The target is the nucleoid-associated protein BN778_00822 from the Terrabacteria group, or possibly one domain of it. The site is a largely helical surface, flanked by loops, where acidic side chains lie alongside a hydrophobic patch. The binder is a nanobody (VHH).

Target sequence: MNIQNLMAQAQKMQKEISKKKEEIDNTTFEGVSEWIKVEMNGKKEIEKVKVIFDGIIEEDDKEMLEDMIKIAVNDAVKKIDKEVENKMGAYGSSFNGLF

Starting nanobody: EVQLVESGGGLVQPGGSLRLSCAASGFTDLNYTMGWFRQAPGQEREFVAWISIKKSYKYYSDSAKGRFTISRDNAKNTVYLQMNSLKPEDTGVYFCAKGRRFDSNAARVDSWGQGTQVTVSS

Backbone model:
Amino acid sequence: MNIQNLMAQAQKMQKEISKKKEEIDNTTFEGVSEWIKVEMNGKKEIEKVKVIFDGIIEEDDKEMLEDMIKIAVNDAVKKIDKEVENKMGAYGSSFNGLF
Amino acid sequence: EVQLVESGGGLVQPGGSLRLSCAASGFTDLNYTMGWFRQAPGQEREFVAWISIKKSYKYYSDSAKGRFTISRDNAKNTVYLQMNSLKPEDTGVYFCAKGRRFDSNAARVDSWGQGTQVTVSS
């Protein structure tokens, strides 16, 4: 086995990993609470926030609104992390630092 | 004074159901949440579910979502936790909790009940 074949195999693996990362980065993930829907891409950038609450938000609801936003955002992040594990987990711990 | 009294715990087979109740007294402000935490032996108290008292909004932990339903009875000032599809890992002491926020951190709970034992075993 020569060094050129090992280098070619390593380059092929790197390209496959980069392609999967790009696919995840361009995927939209949805996080939801009772009041809030968040759309977030795989880079964890929020693309859209929508208030889905059908009612009146009063002054004394501010703390609950903050909680509802936090819940929705963390839900989206959790789904992204699950998808990364599903798609990239086969490459092992040697690639954990790339994400 | 705030008092929270749990009931409805017991022994049940895997796949079974239980309904927990928490009767609350000693407060009149509706800008609070009530909910449930649970504690397995040797573990910290783990968040299960919250319900806001004023408007009945709900928040569930991942382990509770889809299997447990929190609800309240306005007339009786009572909060319920309907637990379906119970698993051995649901075993623990279930504590009624009163707080101000949808917060999974047990340190931020204002008041606790004394707890009711739930055991899921074959």

Residues are numbered sequentially along each chain, not by an antibody scheme. All structures and binding effects here are model predictions, and experiments might show something different.

The starting binder engages mainly through two loops. In CDR2, Lys54 and Lys55 form salt bridges with target Asp60 and Asp61, respectively, Tyr57 and Tyr59 cover hydrophobic surface, and the Lys58 backbone hydrogen-bonds to target Glu34. In CDR3, Arg101 pairs with target Glu66 and Asp67, while Phe102 rests on the hydrophobic patch. Framework Asp62 pairs with target Lys78. Each step mutates the incumbent, the best binder so far, and is judged against it.

## Step 1: positions 59 and 102

Tyr59Arg with Phe102Gly is predicted to be deleterious. In the incumbent, Tyr59 lies against target Ile71, and Phe102 against target Met64, Asp67, Met68 and Ile71. The variant cannot be placed reliably. Exchanging two rings for a charge and a glycine probably sacrifices hydrophobic contact, though the two effects cannot be separated. The starting design stays.

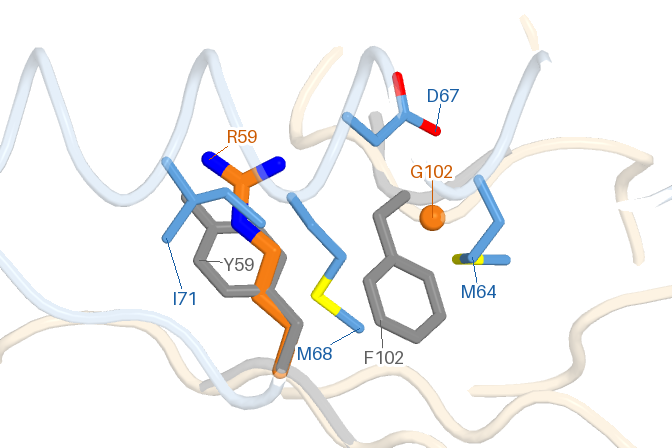
Phe102Gly and Tyr59Arg laid onto the incumbent's pose, with old side chains gray, new ones orange, and target Met64, Asp67, Met68 and Ile71 blue. The close-ups each come from a single predicted structure, whose polar contacts are dashed; the text counts only contacts that most of the models share.

## Step 2: positions 31 and 33

Asn31Arg with Thr33Val, both in CDR1, is predicted to be neutral and is not retained. Asn31 has no stable contact, and arginine only grazes target Asp60. Threonine and valine at 33 both just brush target Met64. Binder Arg100 gains a salt bridge to target Glu63, without evident net benefit. Both mutated positions appear peripheral.

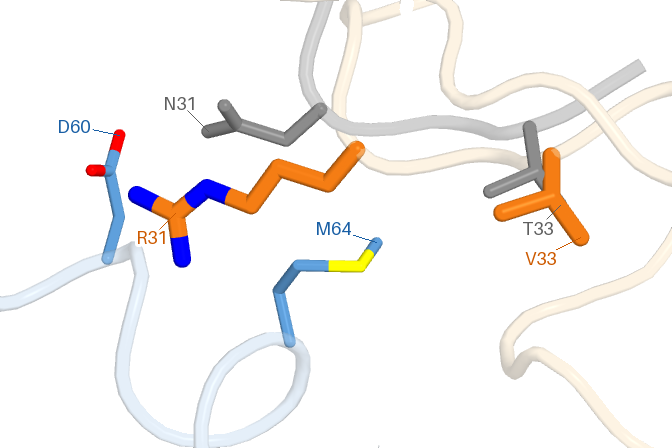
Asn31Arg and Thr33Val with target Asp60 and Met64.

## Step 3: position 101

Arg101Asn is predicted to impair binding and is set aside. The arginine forms salt bridges with target Glu66 and Asp67, lies along Glu63 and Asp67, and hydrogen-bonds to the Glu63 backbone. The variant's pose is uncertain, but a short, neutral amide presumably lacks the reach and charge that suit this acidic cluster.

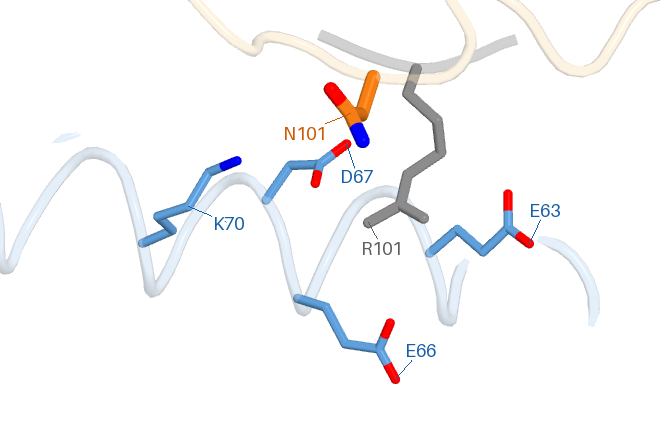
Arg101Asn with target Glu63, Glu66, Asp67 and Lys70.

## Step 4: positions 58 and 59

With Lys58Thr and Tyr59Trp, the modelled interface improves, and this variant becomes the incumbent. Where Lys58 makes a backbone hydrogen bond to target Glu34, Thr58 makes only glancing contact. Trp59 keeps the tyrosine's partner, target Ile71. The larger indole may cover that aliphatic side chain better, but the gain belongs to the pair of mutations.

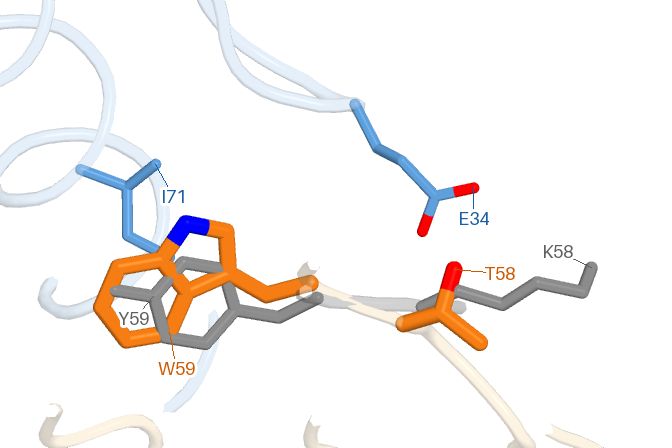
Lys58Thr and Tyr59Trp beside target Glu34 and Ile71.

## Step 5: position 56

Ser56Gly is computed to be favorable and is carried forward. Neither residue has a lasting contact with the target, so contacts do not explain the gain. Glycine allows backbone angles that are costly for other residues, and it may help CDR2 arrange the neighboring side chains.

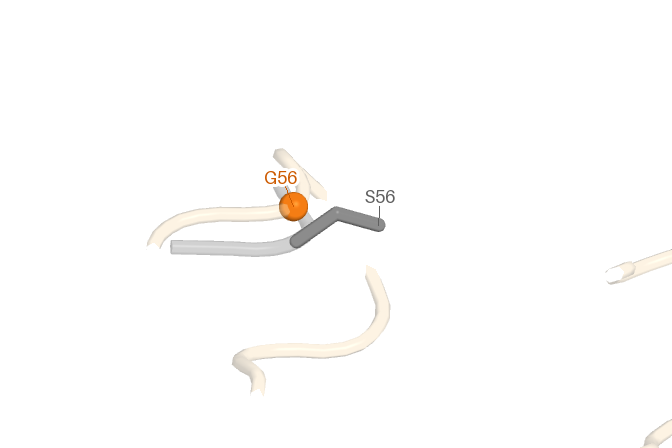
Ser56Gly, with no target residue near enough to be drawn.

## Step 6: positions 54 and 57

Lys54His together with Tyr57Val is predicted to be strongly deleterious, and the incumbent stands. Lys54 pairs with target Asp60, while Tyr57 nestles among target Glu34, Trp35, Phe53 and Met68. No dependable pose emerges for the variant. Histidine is mostly uncharged at neutral pH and valine cannot span the surface of an aromatic ring, so either could be responsible.

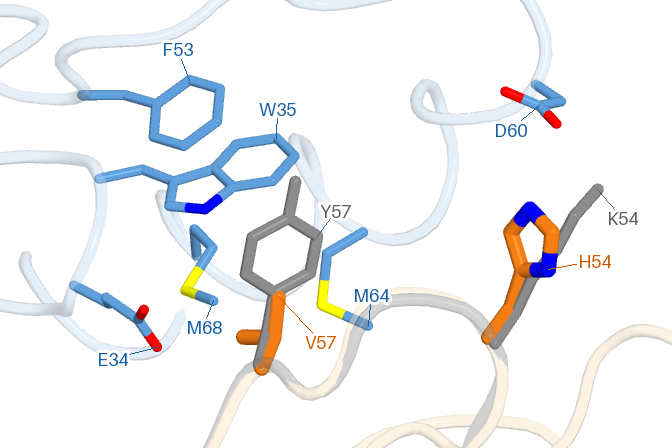
Tyr57Val and Lys54His laid onto the incumbent's pose, with target Glu34, Trp35, Phe53, Asp60, Met64 and Met68.

## Step 7: positions 32 and 59

On combining Tyr32Val with Trp59Tyr, the modelled interface deteriorates, and neither is kept. Position 32 has no steady partner before or after, and the restored Tyr59 still meets target Ile71. The decline comes even though binder Asp62 no longer sits near the like-charged target Asp75. Read with step 4, this suggests a preference for tryptophan at 59, although an indirect effect of Val32 remains possible.

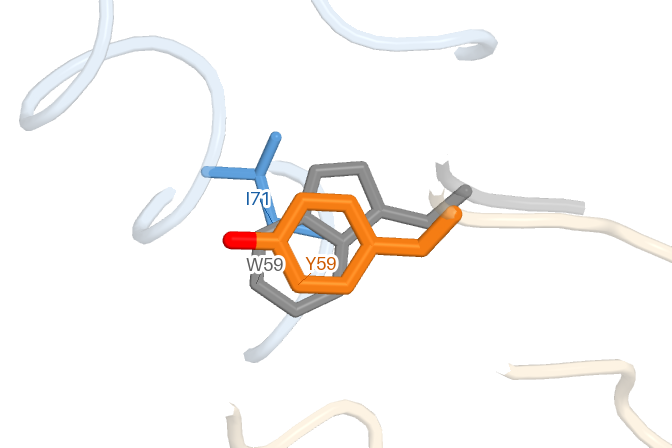
Trp59Tyr beside target Ile71.

## Step 8: position 58

Thr58Glu is computed to be highly unfavorable, so threonine stays. In the current incumbent, the Thr58 backbone hydrogen-bonds to target Glu34. The variant's contacts cannot be assigned with confidence, but repulsion is a likely cause, since the mutation would bring a carboxylate close to that target glutamate.

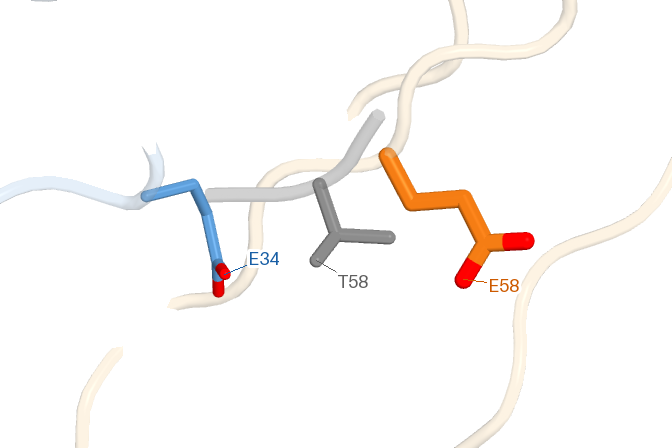
Binder Thr58Glu beside target Glu34.

## Step 9: positions 55 and 59

Lys55Tyr with Trp59Tyr is predicted to impair binding severely and is dropped. Lys55 by now bridges target Glu58, Asp60 and Asp61, and Trp59 covers target Ile71. The variant has no well-defined placement. The loss exceeds that of step 7, which also contains Trp59Tyr, suggesting that removing the positive charge from this acidic cluster adds a cost of its own.

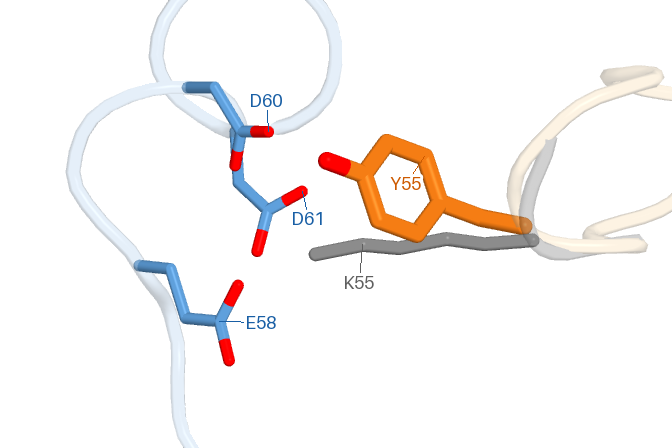
Lys55Tyr superimposed on the incumbent's pose, with target Glu58, Asp60 and Asp61.

## Step 10: positions 101 and 102

With Arg101Tyr and Phe102Asn, the modelled interface deteriorates sharply, leaving the incumbent in place. Arg101 supplies salt bridges to target Glu66 and Asp67, and Phe102 supplies nonpolar contact with target Met64, Met68 and Ile71. How the variant would sit is unclear. It plausibly loses both charge pairing and hydrophobic burial along the same helix.

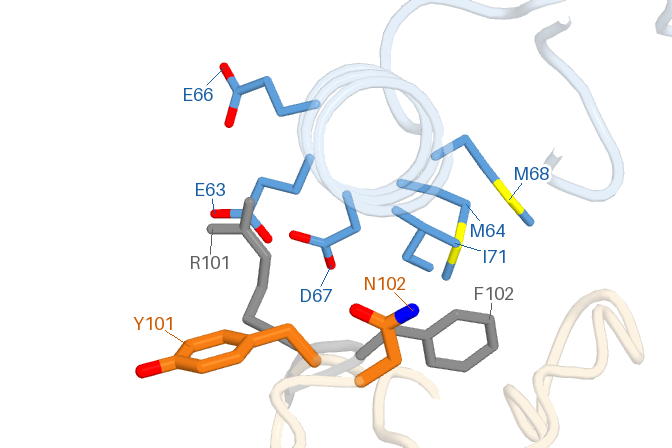
Arg101Tyr and Phe102Asn laid onto the incumbent's pose, with target Glu63, Met64, Glu66, Asp67, Met68 and Ile71.

## Step 11: positions 100 and 102

The pair Arg100Lys and Phe102Arg is predicted to be highly deleterious and is discarded. No trustworthy pose results. Arg100 has no stable partner in this incumbent, and lysine preserves its charge, so suspicion falls on position 102. Arginine there would face the target's methionines and Ile71, a poor setting for a charge even on an acidic protein.

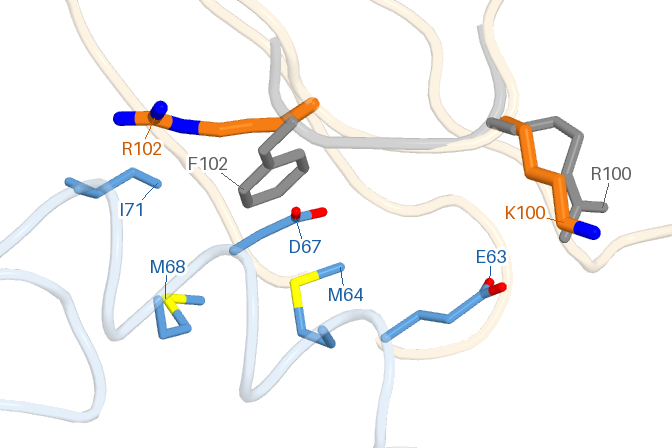
Phe102Arg and Arg100Lys overlaid on the incumbent's pose, with target Glu63, Met64, Asp67, Met68 and Ile71.

## Step 12: position 101

Arg101Tyr alone is computed to be strongly unfavorable, and arginine is retained. The tyrosine still leans on target Asp67, but the salt bridges to Glu66 and Asp67 and the hydrogen bond to the Glu63 backbone are gone. A new salt bridge between binder Asp103 and target Lys70 does not compensate. Together with step 3, this implies that neither polarity nor bulk replaces the charged guanidinium group.

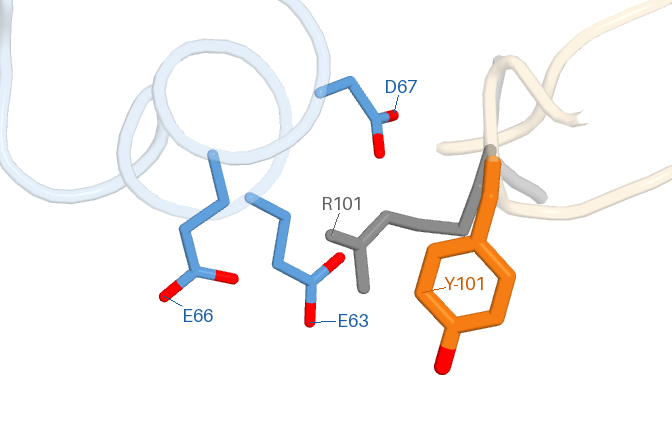
Arg101Tyr with target Glu63, Glu66 and Asp67.

## Step 13: positions 54 and 102

Lys54Gln with Phe102Leu is predicted to impair binding greatly, so the incumbent remains. The variant's geometry is unresolved. Glutamine cannot reproduce the lysine's salt bridge to target Asp60, and leucine, though hydrophobic, may cover target Met64, Met68 and Ile71 less fully than a phenyl ring. Either mutation or both could account for the loss.

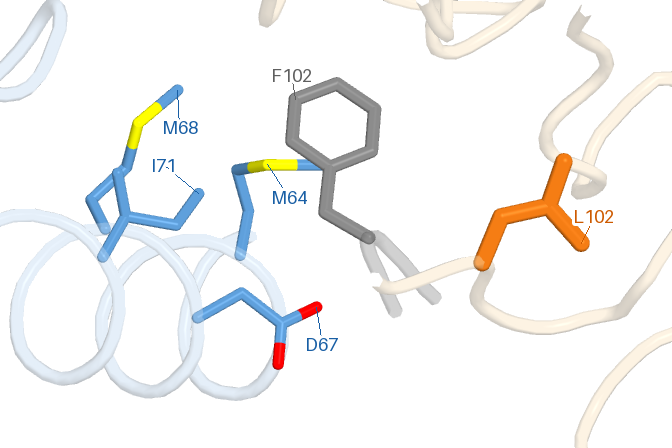
Phe102Leu laid onto the incumbent's pose, with target Met64, Asp67, Met68 and Ile71.

## Step 14: positions 33 and 58

Thr33Val with Thr58Val is predicted to be beneficial, and both enter the incumbent. Position 33 has no steady contact in either form, and Val58 keeps the backbone hydrogen bond to target Glu34, so their own contacts leave the gain unexplained. Each mutation swaps a hydroxyl for a methyl while preserving the branched shape. Thr33Val also belongs to the neutral pair of step 2, which points toward Val58 without isolating it.

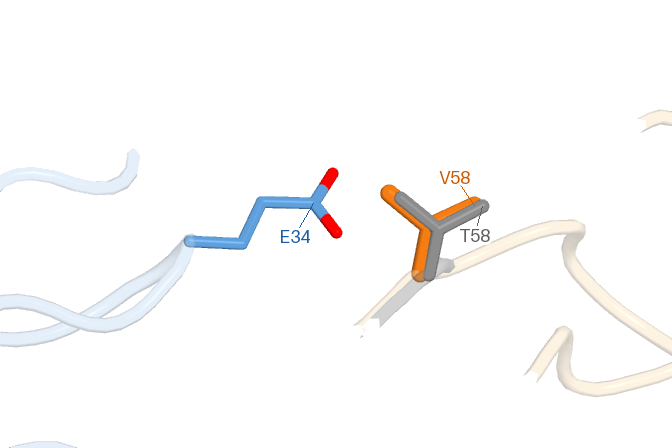
Thr58Val beside target Glu34.

## Step 15: positions 57 and 102

After Tyr57Lys and Phe102Leu, the modelled interface deteriorates severely, and neither is adopted. Tyr57 now contacts target Glu34, Trp35, Phe53, Met64 and Met68, while Phe102 meets target Met64, Asp67 and Ile71. The variant cannot be positioned with any certainty. Removing both rings, and offering a charge to the mostly nonpolar surface around position 57, probably undermines the hydrophobic center of the interface.

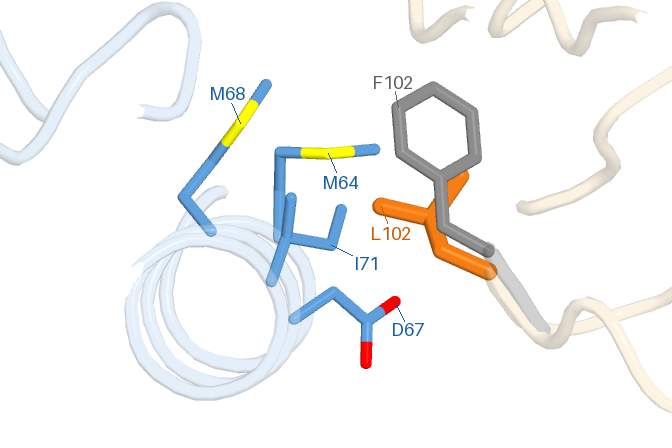
Phe102Leu superimposed on the incumbent's pose, with target Met64, Asp67, Met68 and Ile71.

## Step 16: positions 59 and 102

Trp59Ile with Phe102Asn is computed to be very unfavorable and is not carried on. Both original rings rest against target Ile71, whereas the variant has no reliable binding mode. Both replacements are smaller, and asparagine would present a polar amide to a largely nonpolar patch, a likely liability shared with step 10.

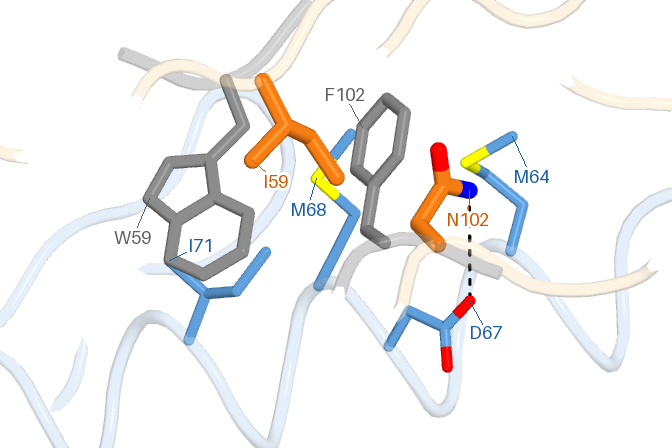
Phe102Asn and Trp59Ile with target Met64, Asp67, Met68 and Ile71.

## Step 17: positions 59 and 100

Trp59Ile with Arg100Thr is predicted to be deleterious, and the incumbent holds. Ile59 keeps contact with target Ile71 and adds Met68, but Thr100 loses the salt bridge that Arg100 now makes with target Glu63. Binder Tyr57 trades target Glu34 and Phe53 for packing and a hydrogen bond with Asp61, and binder Val58 loses its backbone bond to target Glu34. Binder Asp103 gains a salt bridge to target Lys70. The cost may come from the lost charge, the rearranged CDR2 contacts, or both.

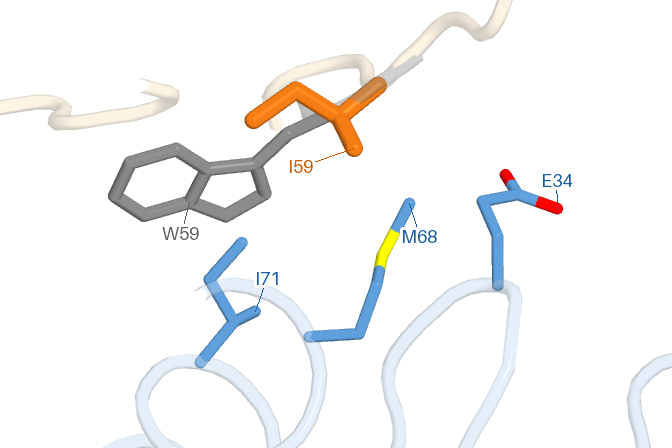
Trp59Ile with target Glu34, Met68 and Ile71.

## The resulting design

The best design is the incumbent from step 14, which differs from the start by Thr33Val, Ser56Gly, Lys58Val and Tyr59Trp. It is predicted to bind far better than the starting nanobody, and its interface is modelled with moderate confidence.

Final nanobody: EVQLVESGGGLVQPGGSLRLSCAASGFTDLNYVMGWFRQAPGQEREFVAWISIKKGYVWYSDSAKGRFTISRDNAKNTVYLQMNSLKPEDTGVYFCAKGRRFDSNAARVDSWGQGTQVTVSS

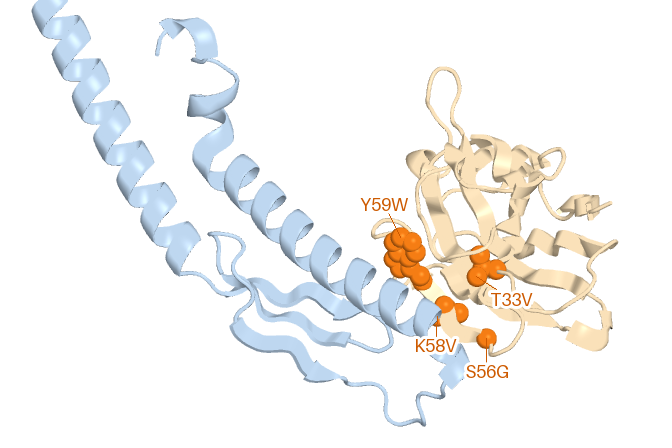
The final complex, with the target pale blue, the binder pale orange, and side chains that differ from the start as orange spheres.

## What the target wants from a binder

The predictions favor aromatic side chains on the hydrophobic patch, flanked by positive charges. Binder Tyr57, Trp59 and Phe102 together cover target Trp35, Phe53, Met64, Met68 and Ile71. Every variant that puts a nonaromatic residue at one of these positions fares worse, although each also carries a second mutation.

Among the charges, the clearest case is binder Arg101, which faces target Glu66 and Asp67 and tolerates neither asparagine nor tyrosine. Paired mutations also support keeping binder Lys54 and Lys55 near target Asp60 and Asp61 and, more tentatively, Arg100 near target Glu63.

Within CDR2, the predictions favor glycine at 56 and a small, neutral, branched residue at 58, with valine in the best design. The CDR1 positions tested contribute little direct contact. The changes to avoid, on this computed evidence, are an acidic residue at binder position 58, neutral replacements for the cations facing the acidic clusters, and small, polar or charged substitutes for the central rings.